Mutating a nanobody against a halobacterial PLD-like domain-containing protein

The target was a PLD-like domain-containing protein from Halobacteria.

Target sequence: MVEQAVFDNRFTERLVVEAVRRLFDADGTVYLATGYLTWSGYLAIRDKILEFLARSPDNRVVIVVSTGADQFSRLVATALWNLDFDDRIRLLTYRDGFVHPKLYLRDGPDPALVMGSANLTWDGLGKNLELAWYYEPDDPADPVFQSHLEWMLRFVTACDRVTPADLKRYVRLRKTIDTWTSKGRINLSTMLRRAVPFGRRSSSFEAPLSFDDEQ

Starting nanobody, numbered sequentially along the chain: DVQLVESGGGLVQPGGSLRLSCAASGRTSSTRHMGWFRQAPGKEREFIGAIRWGGGATYYALSEKGRFTISRDNSKNTLYLQMNSLRPEDTAVYYCAAARGFPLYRAGDADYWGQGTLVTVSS

Here is the predicted structure of the unmutated complex.
């Protein structure tokens, strides 16, 4: 039976986090493509991720994030680094532009997806008025699901894998920047824009502002 | 264990077409992705494209310009690579690969490999 629902954190009385958590209730590969992944967003789904991975050795999680200062939490990066995710959780980043899709899907015998306005932040998952669509087709071959899966797979091929060494380096850089900010002298956005051209954007060979100027 | 055996390689003139086959056997039920890579002399293995095994979603390297098409035949448990408008720079050993969980897009993502089949494009 096809199931679908709207989640919005307000008028429907259904929290977006409930839809995202449902993706971990069946076996498969769960893809999380988000513009922002914060500590509170991660905590809201962490228990479901761990249950999902424990349920079957064939279950996998793929997370696509941007590494801008406010888009991906240092605390989440630390948590992922300490858990050794290379085997069953894969972290990817997209270097050729700003990442803003919010598409979460389970590819498996019982497929499902969530798409809408909500990032993986508590503001998106449970606080702000959002709009998110939950869709569970009858059939894995369903053309609506397949078109979203095809988009996700193509997006993943455009991404770079974030290795444990990359996470370690990211966490060290972010601790240094956060220390400067806590001492009150440097605006974090300004410092990260100057540092990011050599860290994040050196892999793209483009000036940091060229893509931003077009958006 | 999954066994992958490629066939269909050979010599072809520029502008020609060739279809490669990859016969899969063994515990193929655990395989979620199957696809093709190639390796030209002196280069690393390069992702061409893959298919979600059991579904239908296909995906290709960003550099792919639409000359190559991946398909499958469930009744024969066989993956195909149709190559059209071949050029001398397509000369390489072509490998079939399979992965149990993550999508294929780098050689390190493959759990199983075939032995390869040589394609030579030469006038």
């Amino acid at each position: 039976m096809v199931e679908q629902a709207v989640f919005d954190n307000r008028f429907t009385e259904r929290l977006v986090v409930e839809a995202v958590r449902r993706l971990f209730d069946a076996d498969g590969t769960v893809y999380l493509a988000t513009g922002y992944l914060t500590w509170s967003g991660y905590l809201a789904i962490r228990d479901k991720i761990l249950e999902f991975l424990a349920r079957s050795p064939d279950n996998r999680v793929v997370i696509v994030v941007s590494t801008g200062a406010d888009q991906f939490s240092r605390l989440v990066a630390t948590a992922l680094w300490n858990l050794d995710f290379d085997d069953r959780i894969r972290l990817l980043t997209y270097r050729d532009g700003f990442v803003h899709p919010k598409l979460y899907l389970r590819d498996g015998p019982d497929p499902a997806l969530v798409m809408g306005s909500a990032n993986l932040t508590w503001d998106g998952l449970g606080k702000n008025l959002e709009l998110a669509w939950y869709y569970e087709p009858d059939d894995p071959a369903d053309p609506v699901f397949q078109s979203h899966l095809e988009w996700m797979l193509r997006f993943v091929t455009a991404c770079d894998r974030v290795t444990p060494a990359d996470l370690k380096r990211y966490v060290r850089l972010r601790k240094t920047i956060d220390t400067w900010t806590s001492k009150g002298r440097i605006n974090l956005s300004t410092m990260l824009r100057r540092a990011v051209p050599f860290g994040r954007r050196s892999s793209s060979f483009e000036a940091p502002l060229s893509f931003d100027d077009e958006q | 264990d999954v066994q992958l055996v490629e066939s269909g390689g050979g010599l072809v003139q520029p502008g020609g077409s060739l279809r490669l086959s990859c016969a899969a056997s063994g515990r193929t039920s655990s395989t979620r992705h199957m696809g093709w890579f190639r390796q030209a002399p002196g280069k690393e293995r390069e992702f061409i494209g893959a298919i979600r095994w059991g579904g239908g979603a296909t995906y290709y390297a960003l550099s792919e310009k639409g000359r190559f098409t991946i398909s499958r035949d469930n009744s024969k448990n066989t993956l195909y690579l149709q190559m059209n408008s071949l050029r001398p720079e397509d000369t390489a050993v072509y490998y079939c690969a399979a992965a149990r969980g993550f999508p294929l897009y780098r050689a390190g993502d493959a759990d199983y490999w075939g032995q390869g089949t040589l394609v030579t494009v030469s006038s």

Nothing here was measured; every structure and every effect on binding was predicted.

1. The first mutation was P to F at position 103, in the binder's CDR3, and computed binding went down sharply from that of the starting design. The proline had rested against target Y31 and L153, whereas the variant could not be placed reliably on the target. Phenylalanine is also nonpolar, so the likely problem was its bulk or the loss of proline's constraint on the backbone. The starting design remained the running best.

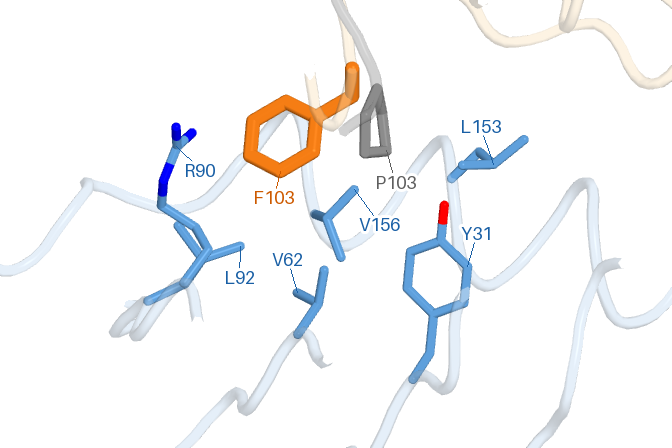
P to F at position 103 near target Y31, L153 and V156, with the old side chain in gray, the new one in orange and target residues in blue. These views use one predicted model apiece and draw its polar contacts as dashes; a bond that most other predictions lack is treated as absent in the text.

2. Next door in CDR3, F to Q at position 102 sent computed binding far down. The phenylalanine had lain against target R60, V62, R88, I89 and R90; with glutamine, no dependable complex emerged. An arginine has a hydrocarbon stem beneath its charged tip, so this patch was probably more hydrophobic than its sequence suggested, and a poor home for a polar amide.

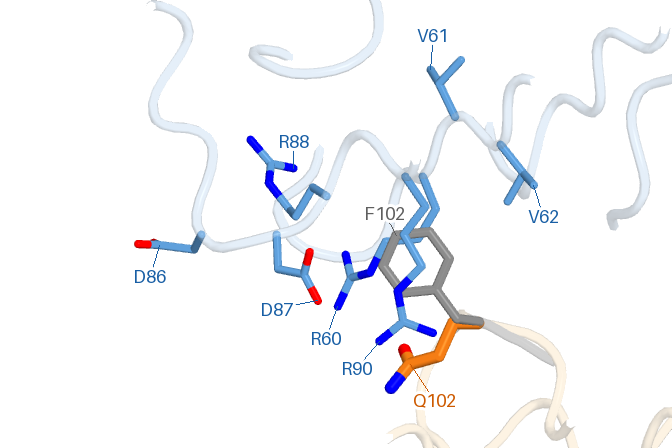
F to Q at position 102, with target R60, V62, R88 and R90.

3. With L to I at position 104, also in CDR3, computed binding stayed about level. Leucine had only grazed target T157, and isoleucine made no lasting contact, although binder P103 now reached target V156. Exchanging similar side chains at the fringe of the interface apparently mattered little, and the mutation was not kept.

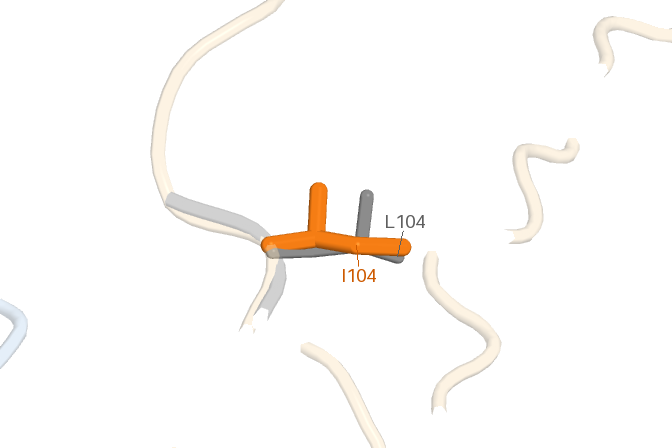
L to I at position 104, with no target residue near enough to draw.

4. The CDR3 mutation D to R at position 109 brought computed binding down steeply. Aspartate had formed a salt bridge with target R90, and the variant had no convincing placement. Reversing the charge presumably replaced an attraction with repulsion between arginines.

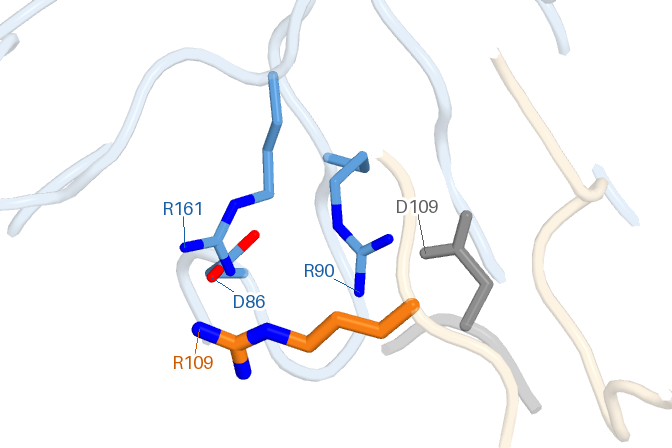
D to R at position 109, with target D86, R90 and R161.

5. This step tried P to M at position 103, and computed binding went down by a wide margin. Proline's packing against target Y31 and L153 gave way to an uncertain binding arrangement. A flexible hydrophobic chain had now failed as the aromatic ring had, suggesting that the site depended on proline's compact shape or its hold on the loop.

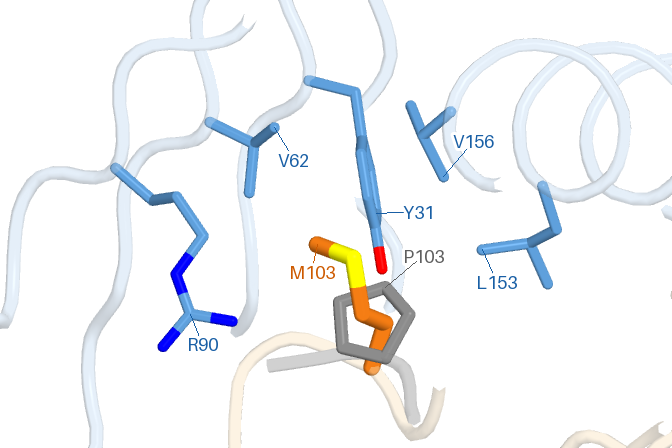
P to M at position 103, with target Y31, L153 and V156.

6. After F to M at position 102, computed binding was essentially unchanged. Methionine retained the packing against target R60, V62, R88 and R90, though not I89, and binder T58 gained backbone hydrogen bonds to target E150 and R154. A sizeable nonpolar side chain thus seemed sufficient here, even without a ring. The running best kept its phenylalanine.

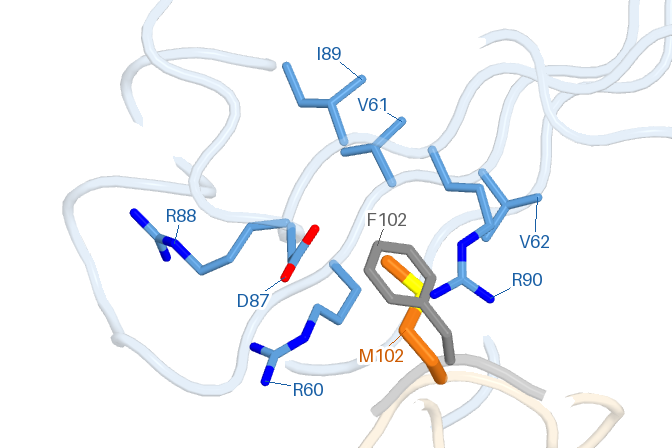
F to M at position 102, with target R60, V62, R88, I89 and R90.

7. The mutation F to N at position 102 drove computed binding far down. Without the ring that had covered target V62 and the nearby arginines, the nanobody's position became uncertain. Both amides had fared badly where methionine was tolerated, which pointed to a need for hydrophobic surface.

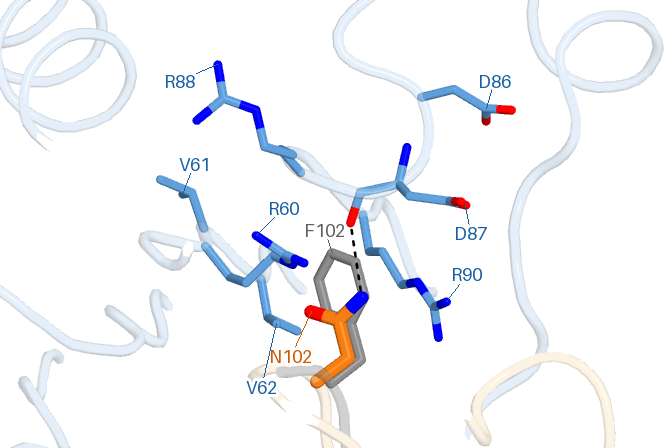
F to N at position 102, with target R60, V62, R88 and R90.

8. With L to W at position 104, computed binding went down. Leucine had merely brushed target T157, yet the tryptophan variant gave no trustworthy complex. The contacts did not explain this loss. Perhaps the loop could accommodate leucine or isoleucine but was distorted by a much larger ring system.

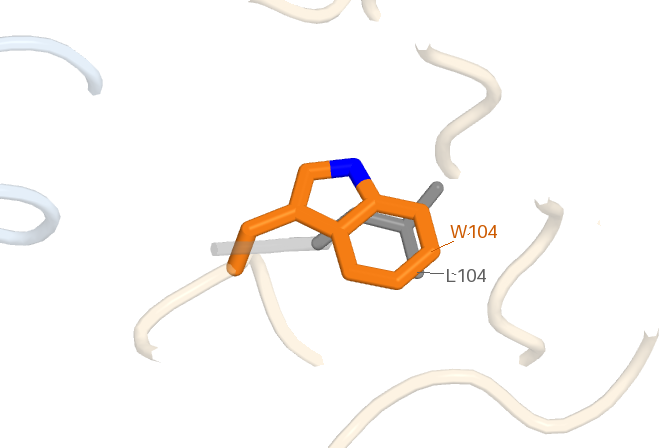
L to W at position 104, with no target residue within drawing range.

9. In CDR3, R to K at position 106 left computed binding about where it was. Arginine had made a salt bridge with target D160, while lysine held no persistent contact. Either that bridge contributed little or a positive charge in the vicinity was enough. Arginine stayed in the running best.

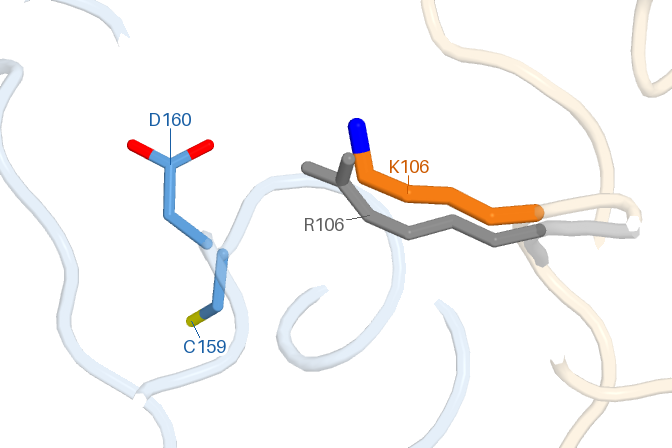
R to K at position 106, with target C159 and D160.

10. The next CDR3 mutation was Y to L at position 105, and computed binding went up. Leucine sat against target V156 and T157, just as tyrosine had. Elsewhere, binder T58 gained a backbone hydrogen bond to target R154, and binder Y59 lost its contact with T157. The unchanged partners at position 105 left the cause unclear, though a smaller aliphatic side chain may have fitted this helix more comfortably. This variant became the running best.

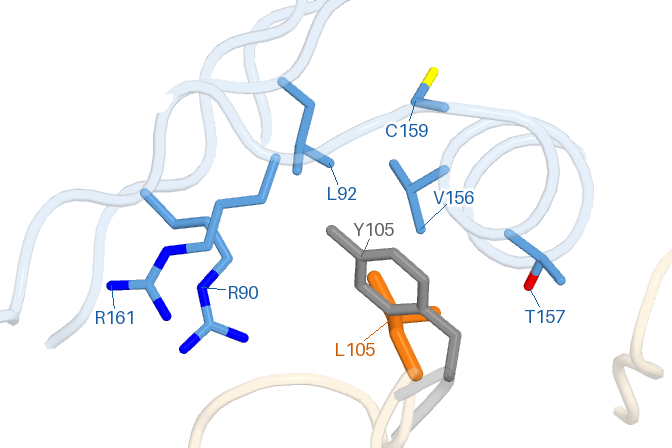
Y to L at position 105, with target L92, V156 and T157.

11. In CDR2, A to H at position 57 took computed binding far below that of the running best. Alanine had nestled against E150 on the target helix, and the histidine variant found no reliable fit. There was probably room for a methyl group at this close approach, but not for an imidazole ring.

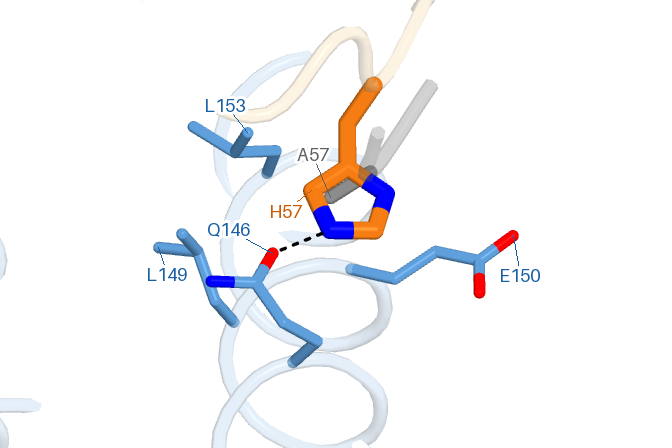
A to H at position 57, with target Q146, L149, E150 and L153.

12. Following R to Y at position 32, in CDR1, computed binding held roughly steady. Arginine had touched target G28 and hydrogen-bonded to T29, whereas tyrosine found no consistent partner. Binder R52 also lost contact with target L149, and binder T58 lost its bond to target R154. Meanwhile, binder P103 reached target V156, and binder D109 gained a salt bridge with target R161. These gains and losses may have cancelled, and the mutation was not carried forward.

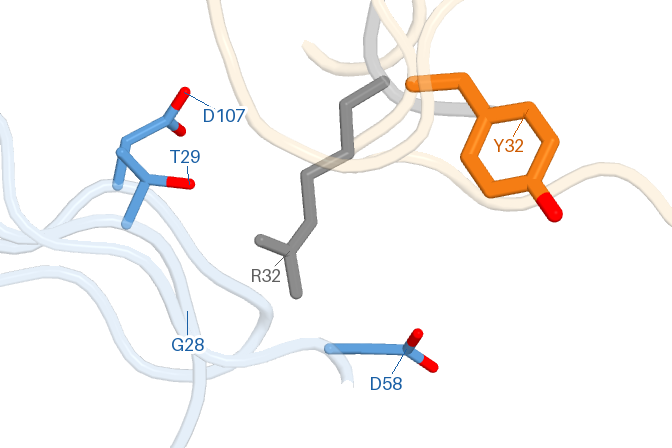
R to Y at position 32, with target G28, T29, D58 and D107.

13. The CDR2 mutation G to D at position 54 made no appreciable difference to computed binding. Glycine had made only glancing contact with target A141, and aspartate did the same with Q146. The carboxylate likely stayed mostly in water, with little to gain or lose. The running best was unchanged.

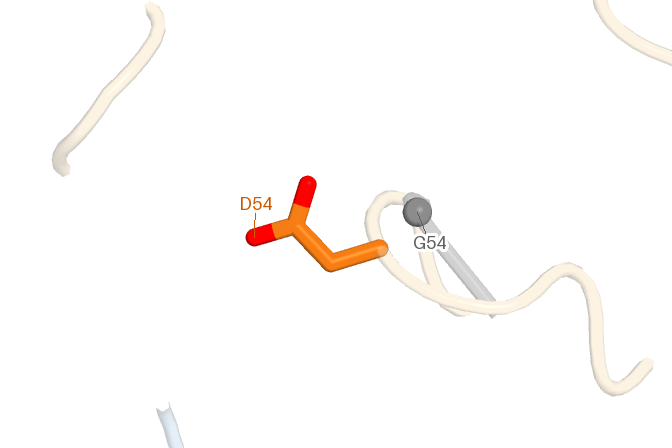
G to D at position 54, with no target residue close enough to show.

14. With G to F at position 101, in CDR3, computed binding went up sharply. Glycine had made a backbone hydrogen bond to target T29; phenylalanine instead lay against target D58 and R60. Other contacts shifted too: binder A57 and Y59 packed against target L149 and T157, respectively, and binder Y60 gained a backbone hydrogen bond to T157. The binder lost the contact of R52 with target L149, the bond from T58 to target R154, and a salt bridge from R100 to target D58. Covering more surface with the ring, together with the adjusted fit, apparently outweighed those losses. F101 joined L105 in the running best.

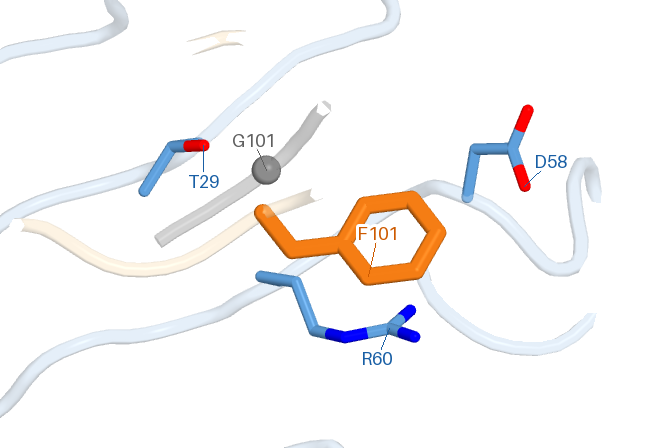
G to F at position 101, with target T29, D58 and R60.

15. Back in CDR2, G to L at position 54 moved computed binding up. Glycine had no regular target partner in the running best, but leucine reached the target loop residues G108, P109 and P140. Proline rings offer nonpolar surface, which plausibly explained why leucine helped where aspartate, in an earlier background, had not. L54 was carried forward.

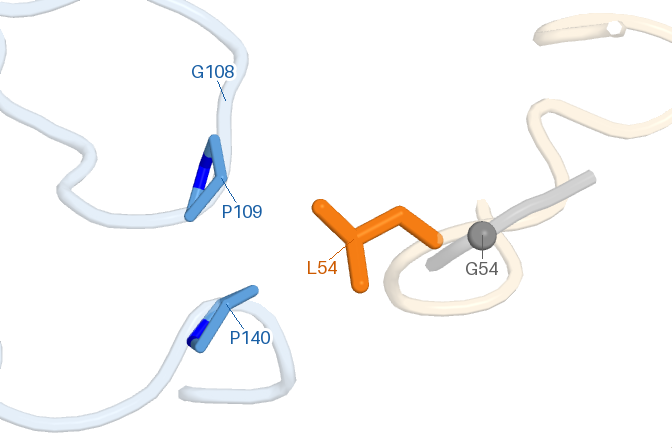
G to L at position 54, with target G108, P109 and P140.

16. The mutation P to A at position 103 pulled computed binding down heavily. In the running best, proline had packed against target Y31, L153 and V156, while alanine only skimmed R90, L153 and V156. Binder D109 lost its salt bridge with target R161, although binder F47 gained contact with target T157. With both smaller and larger replacements faring badly, proline's particular shape and rigidity seemed to be what mattered.

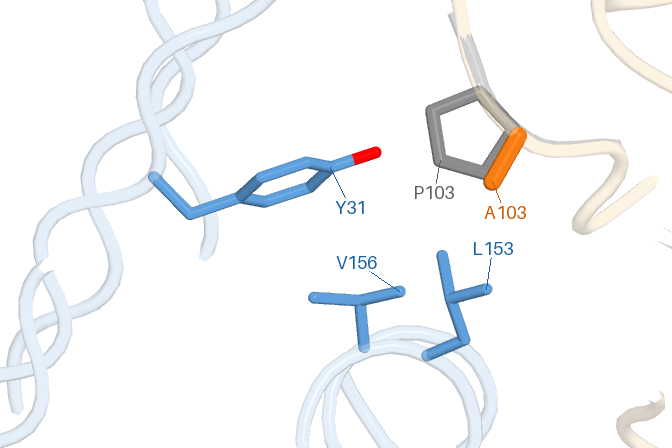
P to A at position 103, with target Y31, L153 and V156.

17. After F to E at position 101, computed binding went a long way down. Glutamate still lay against target D58 and R60, but it brought a negative charge close to that of D58. Binder R32 lost a hydrogen bond to the D58 backbone, and binder L54 lost contact with target G108 and P109. Binder R100 regained its salt bridge with D58 and binder Y59 touched target R154, without making up the difference. Charge repulsion and the loss of the ring probably both contributed.

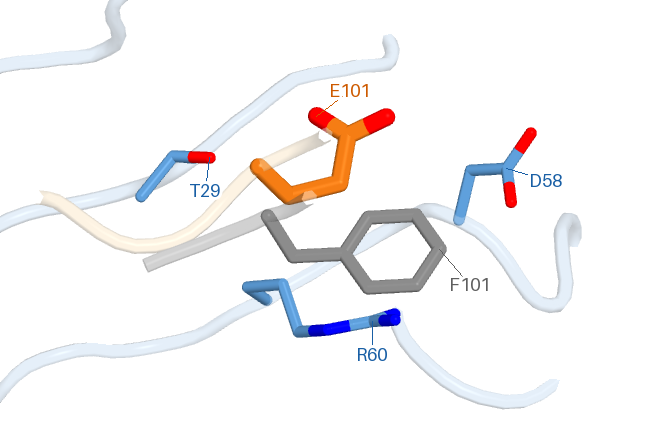
F to E at position 101, with target T29, D58 and R60.

18. With D to K at position 109, computed binding went down severely. Aspartate had been forming salt bridges with target R90 and R161, and the lysine variant could not be positioned with any certainty. As with arginine in step 4, a positive side chain was probably repelled by this basic patch.

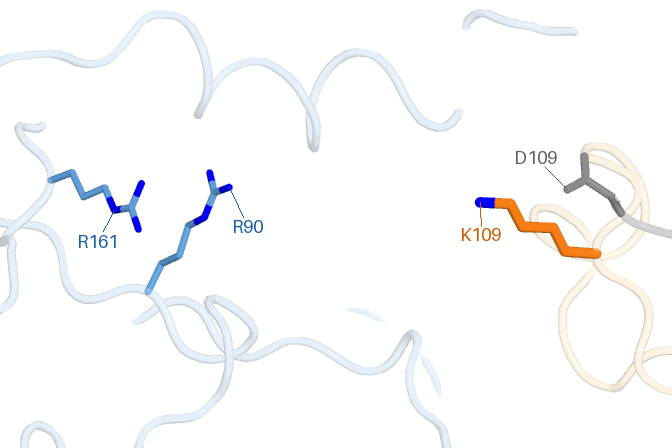
D to K at position 109, with target R90 and R161.

The best design overall came from step 15 and combined Y to L at position 105, G to F at position 101 and G to L at position 54. Its computed binding was far above that of the start, and its interface was predicted with confidence.

Final sequence: DVQLVESGGGLVQPGGSLRLSCAASGRTSSTRHMGWFRQAPGKEREFIGAIRWLGGATYYALSEKGRFTISRDNSKNTLYLQMNSLRPEDTAVYYCAAARFFPLLRAGDADYWGQGTLVTVSS

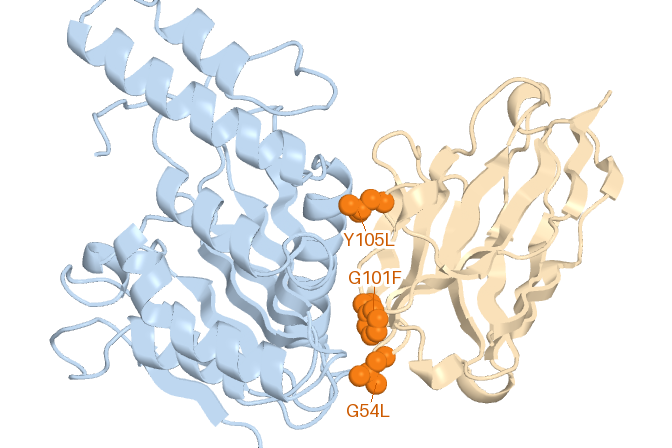
The whole final complex, with the target in pale blue, the binder in pale orange and the side chains that differ from the start as orange spheres.

Against this target, the predictions favored a hydrophobic stretch of CDR3 supported by a negative charge. That meant phenylalanine at binder position 101 against target D58 and R60, and phenylalanine or methionine at 102 over target V62 and the neighboring arginines. It also meant proline at 103 against target Y31, L153 and V156, leucine rather than tyrosine at 105 beside target L92, V156 and T157, and aspartate at 109 facing target R90 and R161. In CDR2, they favored a small alanine at 57 against the target helix and a nonpolar leucine at 54 against target P109 and P140. Binder R32 and R106 made polar contacts, but each tolerated the one replacement tried. The changes to avoid, by these predictions, were glutamate at 101, polar amides at 102, replacing the proline at 103, a positive charge at 109, and bulky rings at 57 or 104.